Biochemist: The target is a carbon storage regulator from unclassified Caudoviricetes.

Target sequence: MLVFHRKSGQGAEIKHKVSGRTYSIDYMYLEGNGAHLRINNVEIKRQLNRPFYLDEDEEVMVVPIQKDSSFRLGIDASKSVWNIRRKEVAETVATKPQMN

Starting antibody Fv, with heavy (H:) and light (L:) chains each numbered sequentially: VH: QVQLVQSGGEVKKPGASVKVSCKASGYTFTSNDMSWVRQAPGQGLEWMGWIHLRSGYPNYEQKFQGRVTMTTDTSTGTAYMELRSLTSDDTAVYYCARRIREEDEKGKKKLKEVWGQGTTVTVSS VL: DIQLTQSPDSLAVSLGERATINCKSSQSLYDPLFNRYALAWYQQKPGQPPKLLIYWASNRASGVPDRFSGSGSGTDFTLTISSLQAEDVAVYYCQQHEDSPPTFGGGTKVDIK

Predicted complex (target, then binder):
Amino acid sequence: MLVFHRKSGQGAEIKHKVSGRTYSIDYMYLEGNGAHLRINNVEIKRQLNRPFYLDEDEEVMVVPIQKDSSFRLGIDASKSVWNIRRKEVAETVATKPQMN
Amino acid sequence: QVQLVQSGGEVKKPGASVKVSCKASGYTFTSNDMSWVRQAPGQGLEWMGWIHLRSGYPNYEQKFQGRVTMTTDTSTGTAYMELRSLTSDDTAVYYCARRIREEDEKGKKKLKEVWGQGTTVTVSS
Amino acid sequence: DIQLTQSPDSLAVSLGERATINCKSSQSLYDPLFNRYALAWYQQKPGQPPKLLIYWASNRASGVPDRFSGSGSGTDFTLTISSLQAEDVAVYYCQQHEDSPPTFGGGTKVDIK
């Protein structure tokens, strides 16, 4: 599992090496015991420290992690099939609405 | 033929621990999850949690958080569930289960669940 | 926790006739990531583990006969057995996995009339 330290507005990209199928994940903000994420333009809330799949075939697993007052994004997918990279915003978080 | 074979039944005293094994056969231990479910005598089903097999990352239901440990051994294709601090309320049949994908006659992928045979745990003083 | 209420508690149906089982959720089971409802149906016979029949409300699991179908949306779901067979005598459970903990309905016992 790859783990990325992420700030609000940052995320990751998971891209299939052959088909080009892409999951774009943005970390938005924390609310209670959950994280608000945007995944391919779908906004969802997922419980912190609980894994979930991005796909019905269970190829890509994600964990929104809060540890030591920081947010981390855990991603597990076969590296022979998927490219996983950090995704930074074109601008700093200061140019986006803050919700926390 | 895909099978999940669980360890044998156990009788335990209150306060003890139990560790149930679940060995996969007939297919490769893959990136899916393994779920653990229990059923008390004459009762419905209760999910305990699941573990992501490739990463080993567990997801415990709140009721069991702090008392349960789920682990995997990918070299043997075996999953384990340990429940600690047993009480008589933990008397149940414990199942492991996982999802697989099969193609039908038309090439469409369909879900199938494979369940272990169950492990009876009896907690009595 | 999401509560699932099944009705009826028991059902007696003549061979070859339709059996209908309802499941009502305390809140919507819609999953926006998958654009589907996170509801499954299980069959359980005495002394056996449960068997998955239907997932995502309406998808038939591999190896499940065509007489089993699932329907519904939001909070209201139905399992239909179009022509009851002798081997369909069992307890049927709905189960949600939209929110933790995953929860089961109380079950519906189906018998032959």

Structural biologist: All the structures and effects here come from computation, not from experimental measurement.

Biochemist: In CDR-L1, L:Leu33 rests against the target's Ile39, Phe52 and Leu54. Is L:L33S likely to make the binder stickier?

Structural biologist: No, likely far less sticky. Serine only grazes the target's Ile44 and Arg46. It is probably too small and polar to cover the hydrophobic patch.

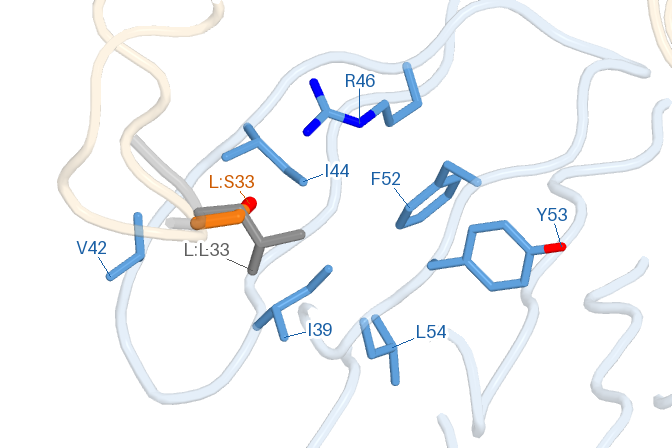
L:L33S near target Ile39, Phe52 and Leu54, with the old side chain gray, the new one orange and target residues blue. Each close-up shows one of several predicted models, with close polar atoms joined by dashes; only those that persist from model to model count as bonds in the text.

Biochemist: H:Arg54 in CDR-H2 salt-bridges to target Asp76, touches Ala77 and hydrogen-bonds to the Glu59 backbone. Is binding impaired by H:R54T?

Structural biologist: No, it's predicted to be preserved. Threonine hydrogen-bonds to Asp76, while bonds elsewhere come and go, so a positive charge seems optional here. The parent stays.

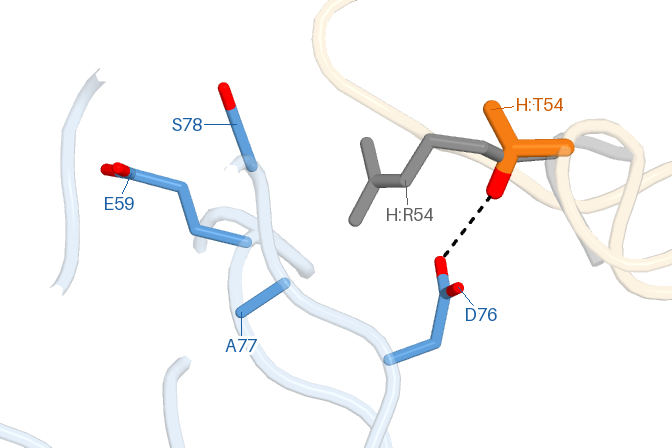
H:R54T with target Glu59, Asp76 and Ala77.

Biochemist: H:Asp33 in CDR-H1 hydrogen-bonds to target Tyr53 and sits close to Glu58. Would you expect H:D33T to help engagement?

Structural biologist: Yes, it should help. Threonine keeps the Tyr53 bond and binds Glu58 through both side chain and backbone. Replacing repulsion between acids with hydrogen bonding probably explains the gain. This becomes the parent.

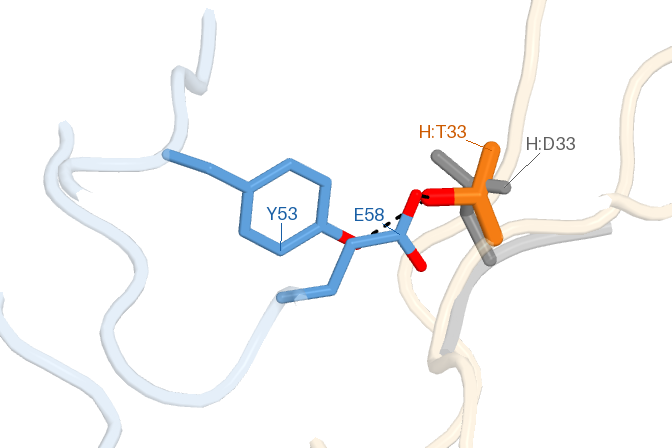
H:D33T with target Tyr53 and Glu58.

Biochemist: H:Tyr57 in CDR-H2 lies against target Met1, Pro51 and Val63. Is H:Y57S neutral for binding?

Structural biologist: No, it's predicted to be very detrimental. Serine makes no lasting contact, and nearby H:Arg54 loses hold of target Glu59 and Ala77. The ring likely fills a nonpolar space and steadies the loop.

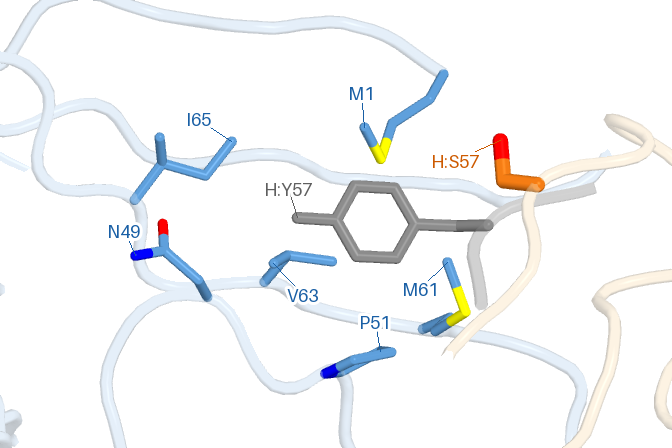
H:Y57S with target Met1, Pro51 and Val63.

Biochemist: H:Pro58 in CDR-H2 just brushes target Pro51, as L:Trp56 in CDR-L2 does target Glu56. Does combining H:P58K and L:W56M weaken the interaction?

Structural biologist: Yes, it weakens greatly in the model. Neither newcomer settles on the target, and H:Thr33 loses its hydrogen bonds. The faint original contacts don't explain such a drop. Either residue might support loop shape.

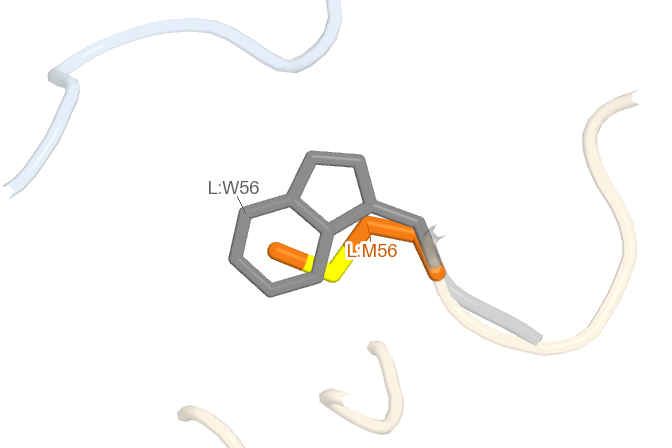
L:W56M, with the old binder overlaid on the new pose and no target residue near enough to draw.

Biochemist: H:Trp50 in CDR-H2 contacts target Pro51 and Tyr53, and H:Tyr57 covers Met1, Pro51 and Val63. Which way does binding move with H:W50L plus H:Y57L?

Structural biologist: Sharply downward, by prediction. The pose shifts, H:Leu50 keeps only Pro51, H:Leu57 meets target Ile65, and H:Thr33's hydrogen bonds disappear. Hydrophobicity alone seems unable to replace the broad rings, though their shares can't be separated.

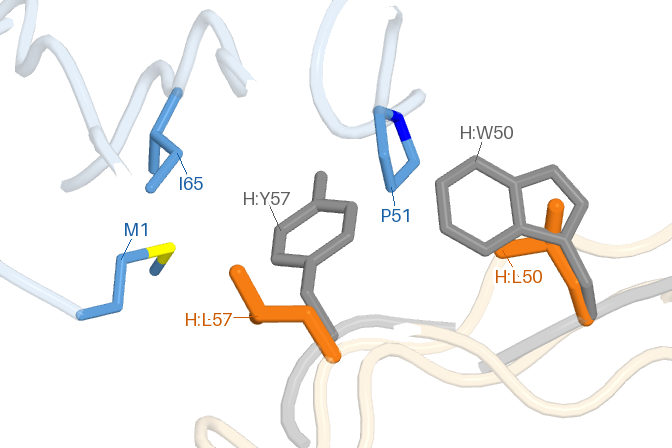
H:W50L and H:Y57L with target Met1, Pro51 and Ile65, the old binder overlaid on the new pose.

Biochemist: H:His52 in CDR-H2 touches target Tyr53, Met61 and Asp76, while H:Arg99 in CDR-H3 now scarcely reaches Glu58. Is H:H52N with H:R99P likely to be stickier?

Structural biologist: No, likely less sticky. Asparagine keeps Met61 and hydrogen-bonds to Asp76 but leaves Tyr53. Proline only skims Glu58, removes a positive charge and constrains the backbone. Either substitution could be responsible.

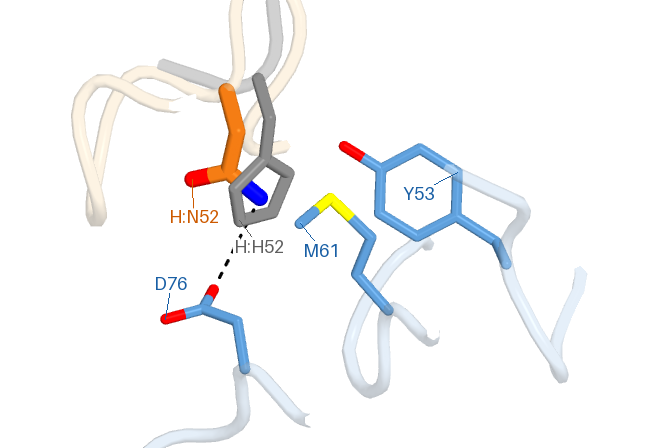
H:H52N with target Tyr53, Met61 and Asp76.

Biochemist: H:Ser31 in CDR-H1 and H:Arg99 both have only glancing contact with target Glu58. Is binding impaired by H:S31G with H:R99K?

Structural biologist: Not at all; it's predicted to be enhanced. Lysine forms a salt bridge with Glu58, while glycine lightly touches target Asp57 and Glu58. The bridge is a plausible cause, but neither substitution is isolated. Both enter the new parent.

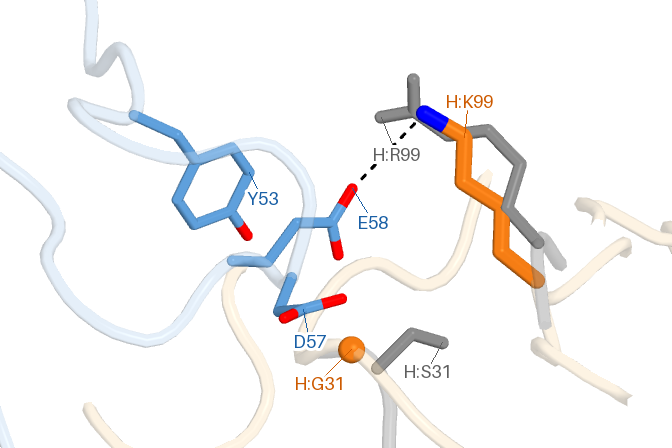
H:S31G and H:R99K with target Tyr53, Asp57 and Glu58.

Biochemist: Given that light contact of H:Gly31 with target Asp57 and Glu58, would you expect H:G31T to help?

Structural biologist: No, predicted engagement seems unaffected. Threonine leans on Glu58, and H:Lys109 picks up a salt bridge to Asp57. Glycine is apparently not essential, but the parent keeps it.

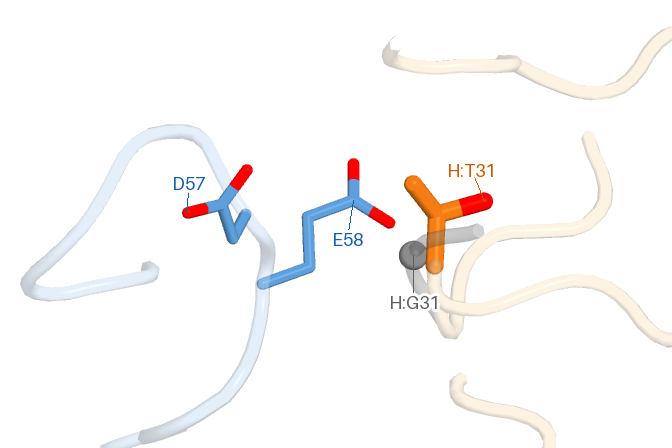
H:G31T with target Asp57 and Glu58.

Biochemist: In the parent, H:Lys109 of CDR-H3 has no persistent target contact. Is H:K109R a neutral change?

Structural biologist: Yes, neutral in the prediction. Arginine salt-bridges to target Asp57, which H:Arg101 already engages, so the extra pairing may add little. It isn't carried forward.

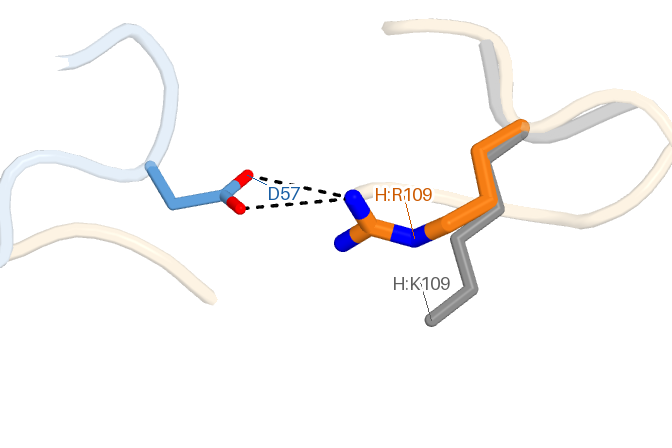
H:K109R with target Asp57.

Biochemist: Besides its nonpolar contacts, H:Tyr57 now hydrogen-bonds to the target's Asn49 backbone, and L:Trp56 to target Glu56. Does H:Y57M with L:W56Y weaken the interaction?

Structural biologist: Yes, the modelled interaction weakens. Methionine still covers target Met1, Pro51 and Val63, but cannot make the Asn49 bond, and L:Tyr56 only grazes Glu56. Either lost bond may matter, as may a vanished salt bridge between L:Glu98 and target Arg46.

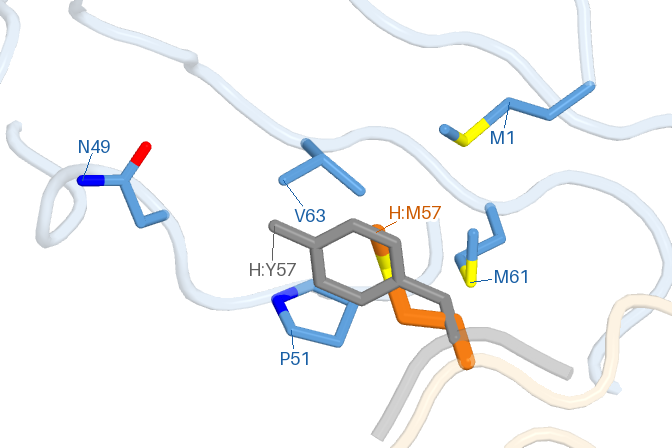
H:Y57M with target Met1, Asn49, Pro51 and Val63.

Biochemist: H:Arg101 in CDR-H3 salt-bridges to target Glu56 and Asp57, while H:Lys109 stays free. Which way does binding move with H:R101Y plus H:K109R?

Structural biologist: No directional change is predicted. Tyrosine hydrogen-bonds to the Glu56 backbone and H:Arg109 takes over Asp57, which may compensate for the lost charge. The parent stands.

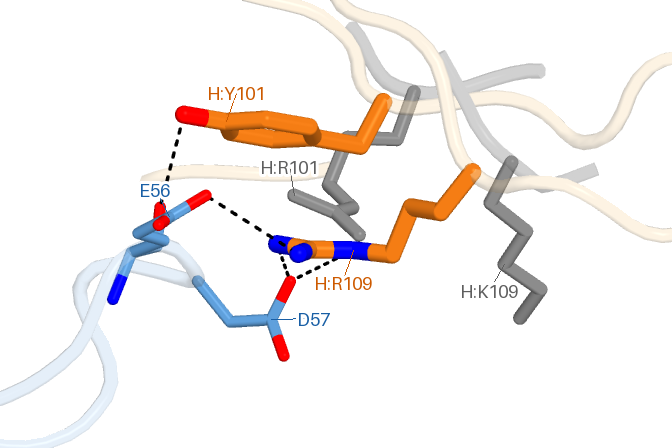
H:R101Y and H:K109R with target Glu56 and Asp57.

Biochemist: H:Asn59 in CDR-H2 hydrogen-bonds to target Arg50 and touches Pro51. L:Asp31 in CDR-L1 salt-bridges to target Arg46. Is H:N59E with L:D31Y likely to be stickier?

Structural biologist: No, likely much less sticky. Glutamate gains a salt bridge to Arg50, but tyrosine trades the Arg46 bridge for a bond to the target's Tyr53 backbone. CDR-H1 also loses bonds to Glu58 and Tyr53. The pair seems to unsettle the wider interface.

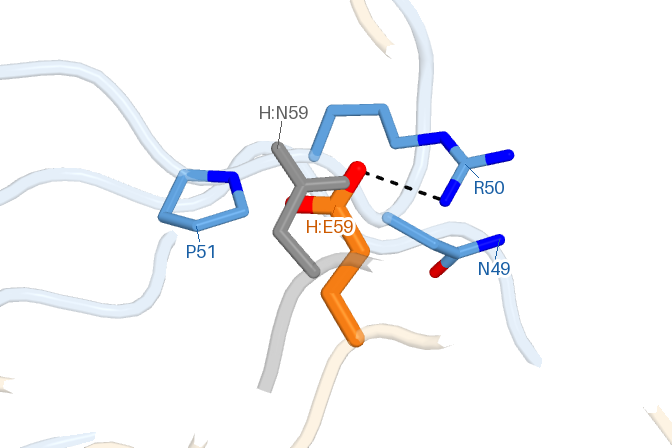
H:N59E with target Asn49, Arg50 and Pro51.

Biochemist: H:Thr33 hydrogen-bonds to target Tyr53 and Glu58. Is binding impaired by H:T33D?

Structural biologist: Yes, it's predicted to be impaired. Aspartate keeps the Tyr53 bond but gives up those to Glu58 and puts a like charge beside it. That mirrors the earlier gain and supports repulsion as a cause. Threonine stays.

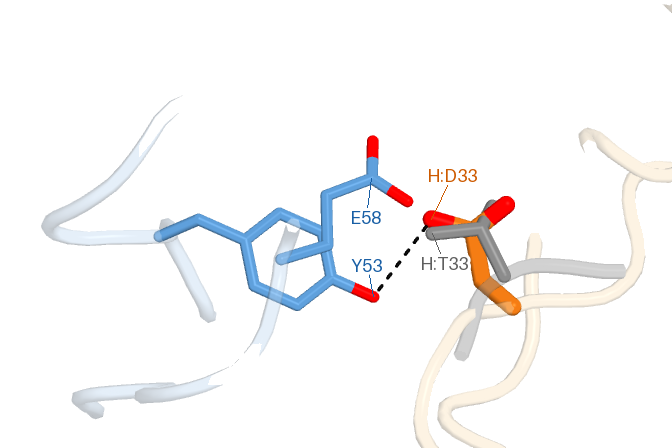
H:T33D with target Tyr53 and Glu58.

Biochemist: H:Asn32 in CDR-H1 hydrogen-bonds to target Glu58, and H:Arg101 pairs with Glu56 and Asp57. Would you expect H:N32I with H:R101H to help?

Structural biologist: No, it should hinder engagement. Isoleucine touches target Tyr53 and keeps its backbone bond to Glu58, but cannot bond through its side chain. Histidine hardly reaches either acid, although H:Lys109 picks up Asp57. Lost polar contacts at either position could explain it.

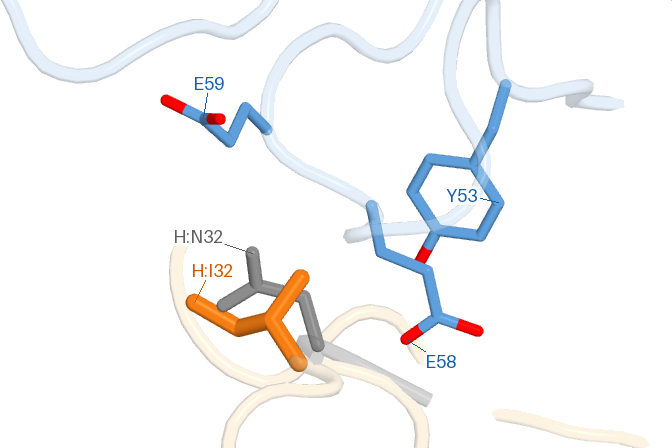
H:N32I with target Tyr53, Glu58 and Glu59.

Biochemist: L:Leu33 contacts target Ile39 and Leu54, and L:Phe34 lies along Leu54, Asp55 and Glu56. Is L:L33I with L:F34Q neutral?

Structural biologist: No, it's predicted to be strongly detrimental. The pose shifts, isoleucine meets target Ile44 instead, and glutamine hydrogen-bonds to the Leu54 backbone. CDR-H1 loses bonds to Glu58 too. The original pair's shape and nonpolar surface probably anchor this loop.

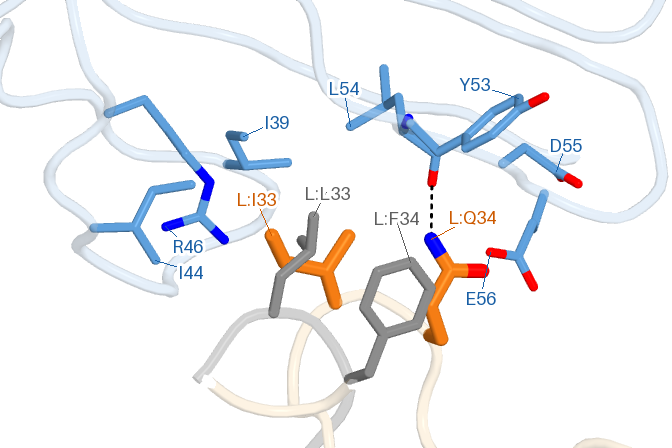
L:L33I and L:F34Q with target Ile39, Ile44, Leu54, Asp55 and Glu56.

Biochemist: Which design comes out best overall?

Structural biologist: The one carrying H:S31G, H:D33T and H:R99K. It is predicted to bind far better than the starting design, with a confidently modelled interface.

Final sequence: VH: QVQLVQSGGEVKKPGASVKVSCKASGYTFTGNTMSWVRQAPGQGLEWMGWIHLRSGYPNYEQKFQGRVTMTTDTSTGTAYMELRSLTSDDTAVYYCARKIREEDEKGKKKLKEVWGQGTTVTVSS VL: DIQLTQSPDSLAVSLGERATINCKSSQSLYDPLFNRYALAWYQQKPGQPPKLLIYWASNRASGVPDRFSGSGSGTDFTLTISSLQAEDVAVYYCQQHEDSPPTFGGGTKVDIK

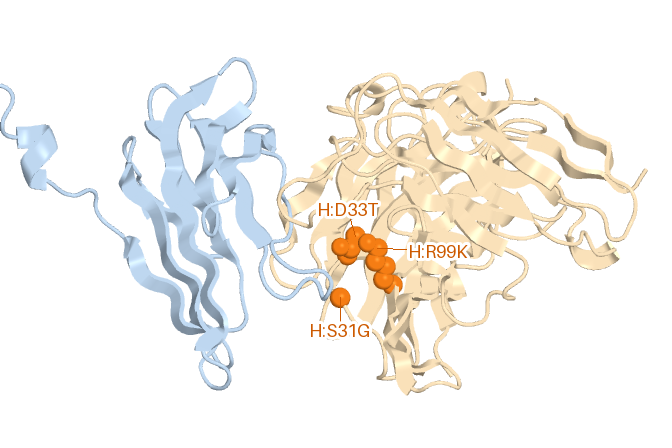
The final complex, with the target pale blue, the binder pale orange and the side chains that differ from the start as orange spheres.

Biochemist: So what does this target want from a binder?

Structural biologist: The predictions favor large, well-fitted side chains on its nonpolar patches. That means L:Leu33 and L:Phe34 around target Ile39 and Leu54, H:Tyr57 over Met1, Pro51 and Val63, and H:Trp50 and H:His52 against Tyr53. Only L:Leu33 and H:Tyr57 have support from single substitutions.

For the target's acidic loop, Glu56 to Glu58, they favor hydrogen-bond donors and positive charges: H:Asn32, H:Thr33 and H:Lys99 at Glu58, with a basic CDR-H3 residue reaching Asp57. The best design also keeps L:Asp31 opposite target Arg46, along with H:Pro58, H:Asn59 and L:Trp56, all changed only in paired substitutions that fare worse. Heavy-chain positions 31, 54 and 109 tolerate the alternatives tried.

Avoid an acid beside Glu58 or a small polar residue on the nonpolar patches, and don't assume that an added salt bridge will improve predicted binding.